Side-chain replacements in a minibinder against Brucella GTP cyclohydrolase 1

The target was GTP cyclohydrolase 1 from Brucella suis biovar 1, the enzyme that begins folate synthesis. The site spanned helices, strands and loops, and was addressed by a 71-residue helical minibinder. No binder was made or assayed, so all structures and outcomes are computational predictions.

Target sequence: MDARILQDNDDTSLPVNQASVTRIHKKPGKAEAEAAVRTLLLWAGEDPDREGLLETPKRVAKAYQELFGGYSESPEEVLGTTFEEVAGYDDMVLVKDISFFSHCEHHMVPIIGKAHVAYLPEGRVVGLSKIARVVDIFARRLQTQESITAQIADSMQRILKPRGVAVMIEAEHMCMAMRSIRKQGSSTITTTFTGDFKEKADQQVRFMTLIRT

Starting binder: DDDDDDEKFFKLMLKAQLIFLSFVGAGDDDATVDELVDDYMENDDDVDKDDVKRLLSLFMKYYRAYKAQFQ

Each step modified the parent sequence, meaning the best design up to that point.

1. The thing to know about Phe10Tyr, Leu14Ala, Arg54Glu and Tyr66Trp is that they strengthened the predicted interaction. In binder helix 3, Trp66 kept the tyrosine's hydrogen bond to target Asp136 and its contact with Phe100 and Phe101, while trading Ser99 for Arg140. The larger ring may have suited this partly aromatic surface, although no replacement was isolated. This variant became the parent sequence.

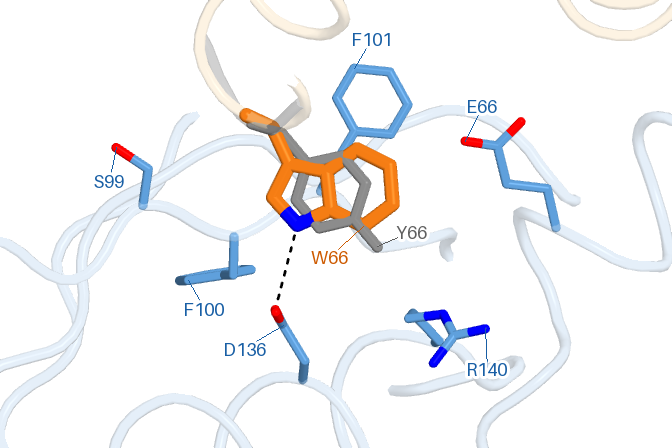
Tyr66Trp beside target Phe100, Phe101, Asp136 and Arg140, with the old side chain gray, the new one orange and target residues blue. Dashes in these pictures mark polar contacts in a single prediction; the text goes by what most predictions agree on, which may be fewer bonds.

2. Due to Phe9Tyr, Met13Glu, Leu18His and Tyr40Phe, the modelled interaction was undermined, and the set was discarded. In helix 1, Glu13 lost target Val109 and placed a charge against nonpolar Met178, while His18 lost target Leu41. In helix 2, Phe40 lacked the hydroxyl that had bonded to target Thr56.

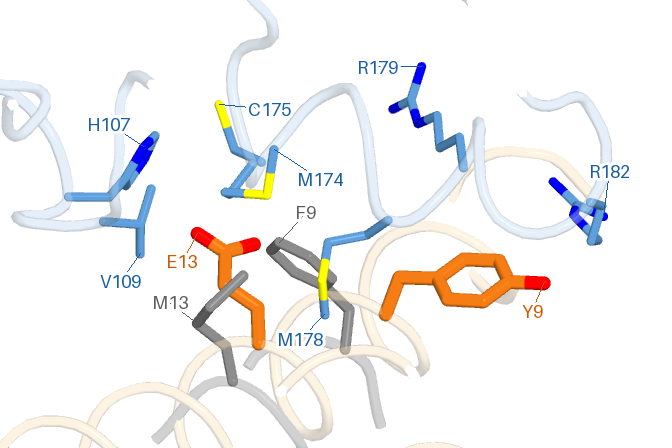
Met13Glu and Phe9Tyr near target Val109, Cys175, Met178 and Arg179.

3. Tyr10Leu, Leu12Pro, Leu55Ala and Gln69Val can be thought of as a downgrade to predicted binding, and were dropped. Ala55 no longer reached target Ile181, and Val69 could not reproduce the glutamine's hydrogen bond to the backbone of target Ser99. Proline may also have strained helix 1.

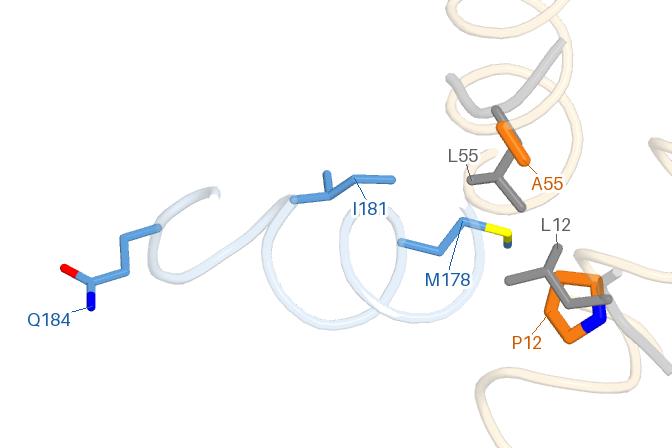
Leu55Ala and Leu12Pro near target Met178 and Ile181.

4. Benchmarked against the parent sequence, the variant with Met13Tyr, Ser22Glu, Tyr63Val and Phe70Asn ranked far lower for predicted binding and was set aside. Tyr13 lost target Met178, and Val63 lost target Leu67 and a hydrogen bond to Glu66. New polar bonds, from Glu22 to target Thr56 and Arg59 and from Asn70 to target Asp136, apparently did not compensate.

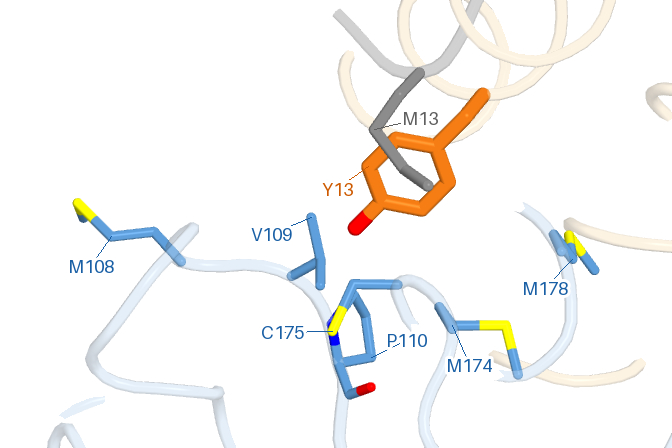
Met13Tyr among target Val109, Pro110, Met174 and Met178.

5. The main point about Val24Met and Tyr40Asp is that they weakened the computed interaction, so neither was kept. Met24 preserved the valine's contacts and added target Glu66. The short, charged Asp40 gave up both target Leu53 and the hydrogen bond to Thr56, making it the likelier cause.

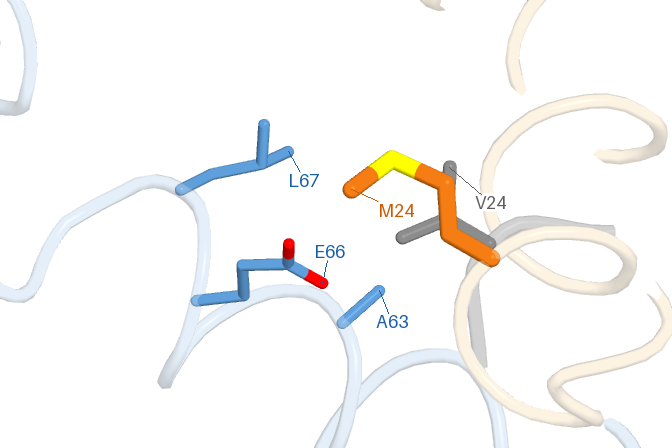
Val24Met beside target Ala63, Glu66 and Leu67.

6. Owing to Leu58Lys and Phe59Met, both in helix 3, the predicted interaction was reinforced. Lys58 still lay against target Met174, but added a salt bridge to Glu172 and a hydrogen bond to Gln184. Lysine plausibly suited this border, offering a hydrocarbon stem and a charged tip. Met59 retained the phenylalanine's partners, target Pro110, Met174 and Met178. Both replacements were carried forward.

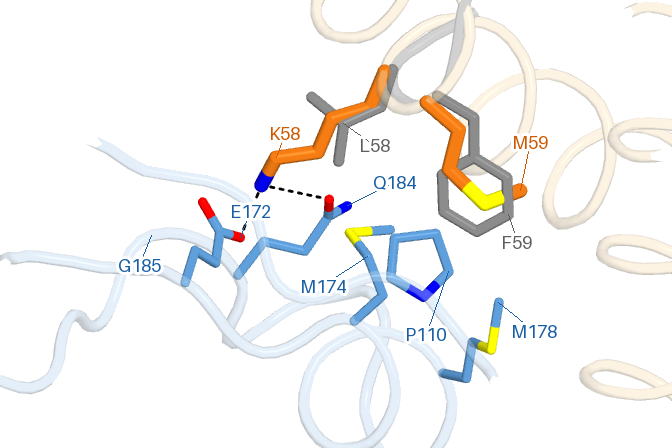
Phe59Met and Leu58Lys near target Pro110, Glu172, Met174 and Gln184.

7. Lys15Arg with Phe20Asp amounted to a large downgrade in predicted binding and was rejected. Binder Lys15 had only grazed target Glu46, whereas Phe20 had rested against target Phe101. Asp20 scarcely reached that ring, and exchanging aromatic contact for a charge probably accounted for much of the decline.

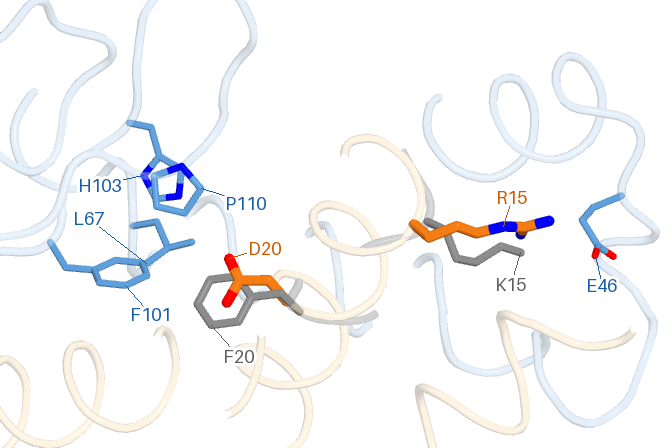
Phe20Asp and Lys15Arg with target Glu46, Phe101, His103 and Pro110.

8. Compared with the parent sequence, the Phe9Leu, Gln17Gly, Asp51Leu and Lys67Glu variant ranked lower for predicted binding and was not retained. Leu9 lost target His107 and Cys175, and Gly17 lost the hydrogen bond to the backbone of target Met108. Glu67 turned a salt bridge with target Glu66 into a likely repulsion. Leu51 gained firmer contact with target Ile181, apparently too little to offset these losses.

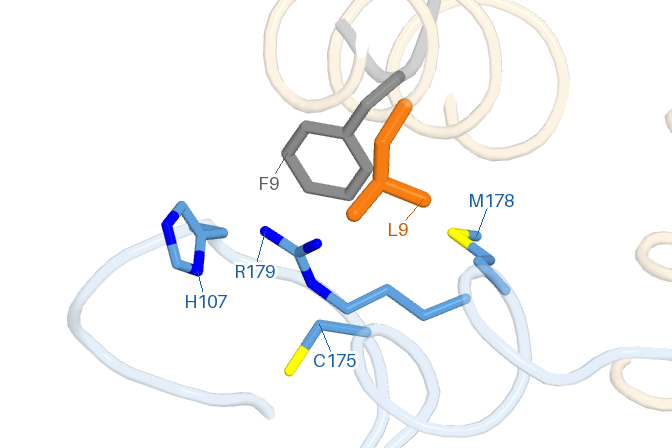
Phe9Leu near target His107, Cys175, Met178 and Arg179.

9. What mattered about Gln17Tyr and Gln69Ser was that they weakened the modelled interaction, and the parent sequence stood. Tyr17 exchanged target Met108 and Val109 for a hydrogen bond to His103 and contact with Pro110. Ser69, presumably too short, lost target Ser99 without gaining another partner.

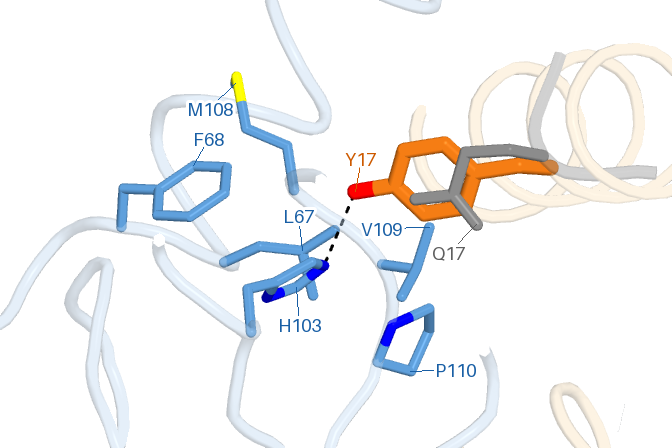
Gln17Tyr among target His103, Met108, Val109 and Pro110.

10. As a result of Met13Glu and Lys15Phe, the predicted interaction was undermined, and both were abandoned. Glu13 formed a salt bridge with target Arg179 but lost His107 and Val109, while Phe15 made no lasting contact. As in step 2, the largely nonpolar patch seemed to favor methionine.

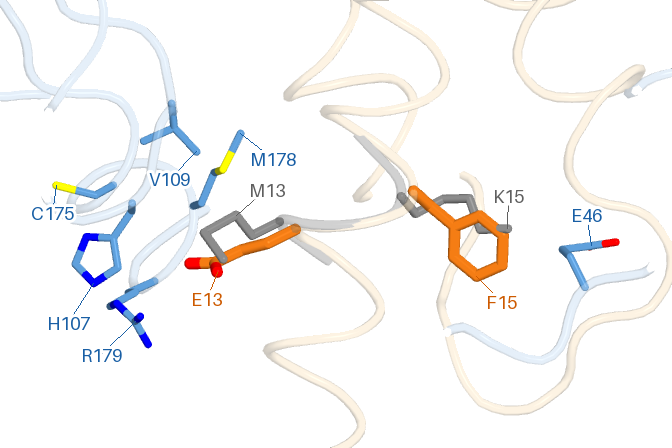
Met13Glu and Lys15Phe with target Glu46, Val109, Met178 and Arg179.

11. Leu12Val with Tyr62Gly can be regarded as an upgrade to predicted binding, and the pair was adopted. Val12 withdrew from target Met178, and Gly62 only brushed target Phe101 and Ile112, which the tyrosine had covered. Although binder Met13 gained target Cys175, the contacts did not explain the improvement.

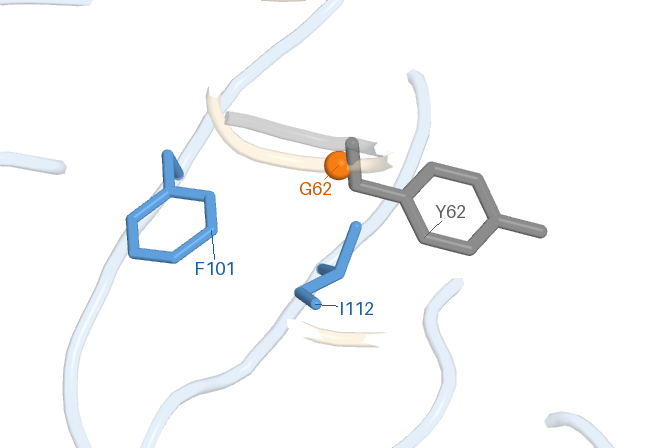
Tyr62Gly beside target Phe101 and Ile112.

12. Set against the parent sequence, the Leu18Tyr, Phe20Trp, Leu21Met and Phe70Leu variant ranked far lower for predicted binding and was discarded. Tyr18 extended to target Leu53 and Thr56, while binder Tyr40 lost its bond to that threonine. Trp20 kept target Phe101, Met21 traded target Ala63 for Leu67, and Leu70 drew away from target Asp136. The bulkier helix 1 residues may have fitted poorly despite their contacts.

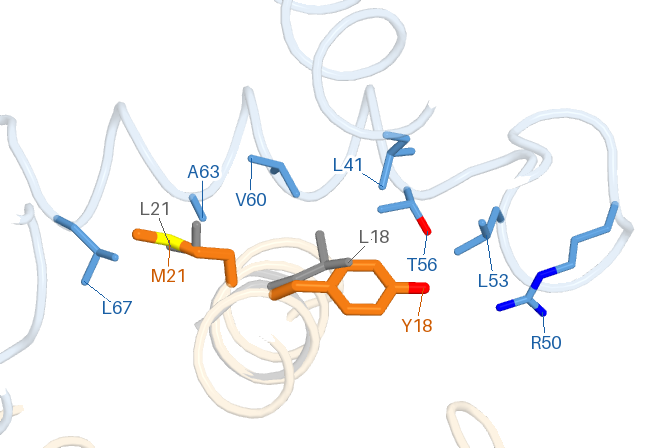
Leu21Met and Leu18Tyr near target Leu41, Leu53, Thr56, Val60 and Ala63.

13. The point to note about Tyr10Met and Gln17Tyr is that they left the predicted interaction essentially alone, and the parent sequence remained. Met10 lost only a marginal contact with target His107, and Tyr17 again bonded to target His103. This suggested that Gln69Ser had been the costlier replacement in step 9, although the backgrounds differed.

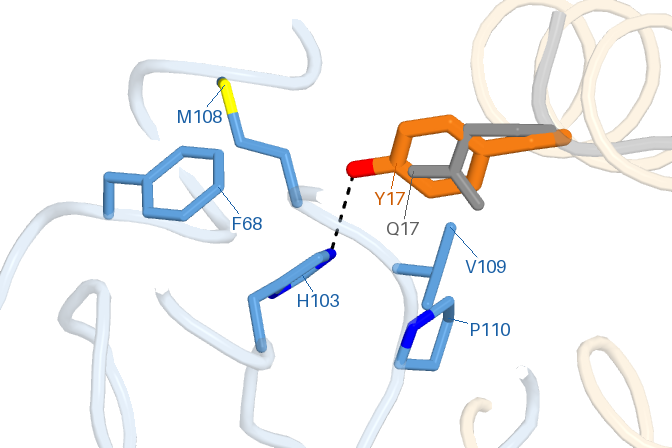
Gln17Tyr near target His103, Met108, Val109 and Pro110.

14. With Phe9Glu and Glu42Arg, the modelled interaction was largely undisturbed, and neither was carried forward. Glu9 kept target Met178 but lost Arg179, while Arg42, in a binder loop, approached the like-charged target Arg50. The ring at binder position 9 therefore appeared dispensable here.

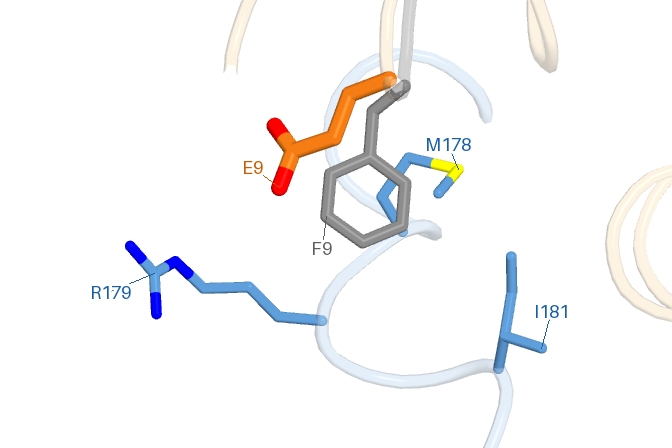
Phe9Glu near target Met178 and Arg179.

15. Gln17Met, Leu21Lys, Gly25Arg and Glu54Asp represented a large downgrade to predicted binding and were rejected. The variant could not be placed reliably on the target, so its contacts were unknown. Binder Leu21 had nestled against target Val60, Ala63 and Tyr64, where a lysine would probably bury a charge, and Arg25 may have crowded the neighboring surface.

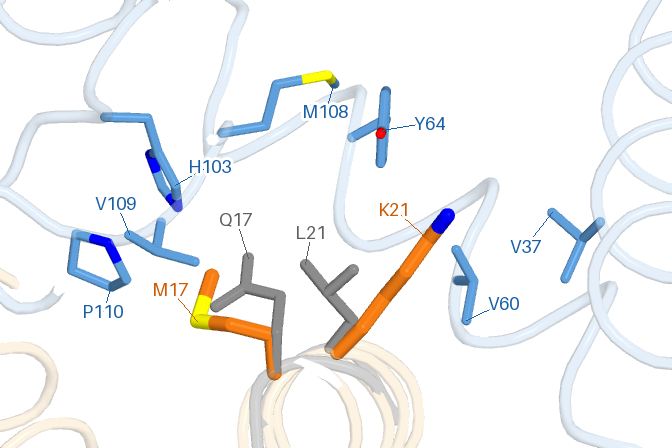
Leu21Lys and Gln17Met, laid onto the earlier design's pose, near target Val60, Tyr64, Met108 and Val109.

The best design came from step 11 and carried Phe10Tyr, Leu12Val, Leu14Ala, Arg54Glu, Leu58Lys, Phe59Met, Tyr62Gly and Tyr66Trp. Its predicted binding was far better than that of the starting binder, and its interface was modelled with confidence.

Final binder: DDDDDDEKFYKVMAKAQLIFLSFVGAGDDDATVDELVDDYMENDDDVDKDDVKELLSKMMKGYRAWKAQFQ

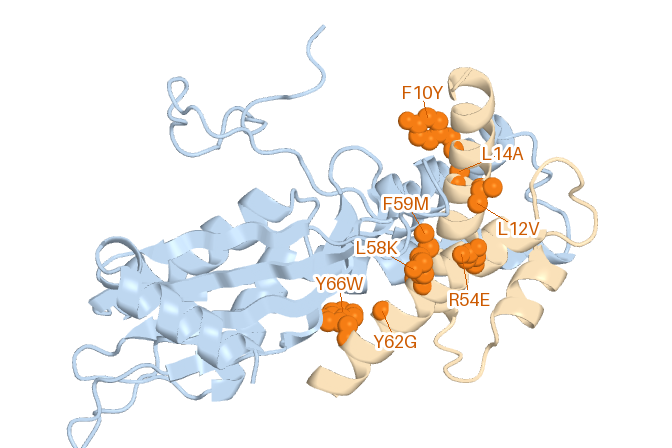
The final complex, with the target pale blue, the binder pale orange and side chains that differ from the start as orange spheres.

Because replacements always came in groups, preferences at single positions remained inferences. In helix 1, the predictions favored nonpolar side chains of the original size: Met13 against target Val109 and Met178, Leu18 against Leu41, Phe20 against Phe101, and Leu21 against Val60, Ala63 and Tyr64. In helix 2 they favored Tyr40, with its ring on target Leu53 and its hydroxyl bonded to Thr56.

In helix 3, they favored Met59 on target Pro110 and Met174, and aromatic residues at binder positions 63, 66 and 70, along the surface formed by target Leu67, Phe101 and Asp136. The preferred polar pairings were binder Lys58 with target Glu172, binder Lys67 with target Glu66, and binder Gln69 with the backbone of target Ser99.

Binder positions 9, 10 and 17 tolerated some change, and position 62 needed no large side chain. The predictions argued against charges at binder positions 13, 20, 21 and 40, an acid facing target Glu66, proline within helix 1, and added bulk at positions 18 and 20.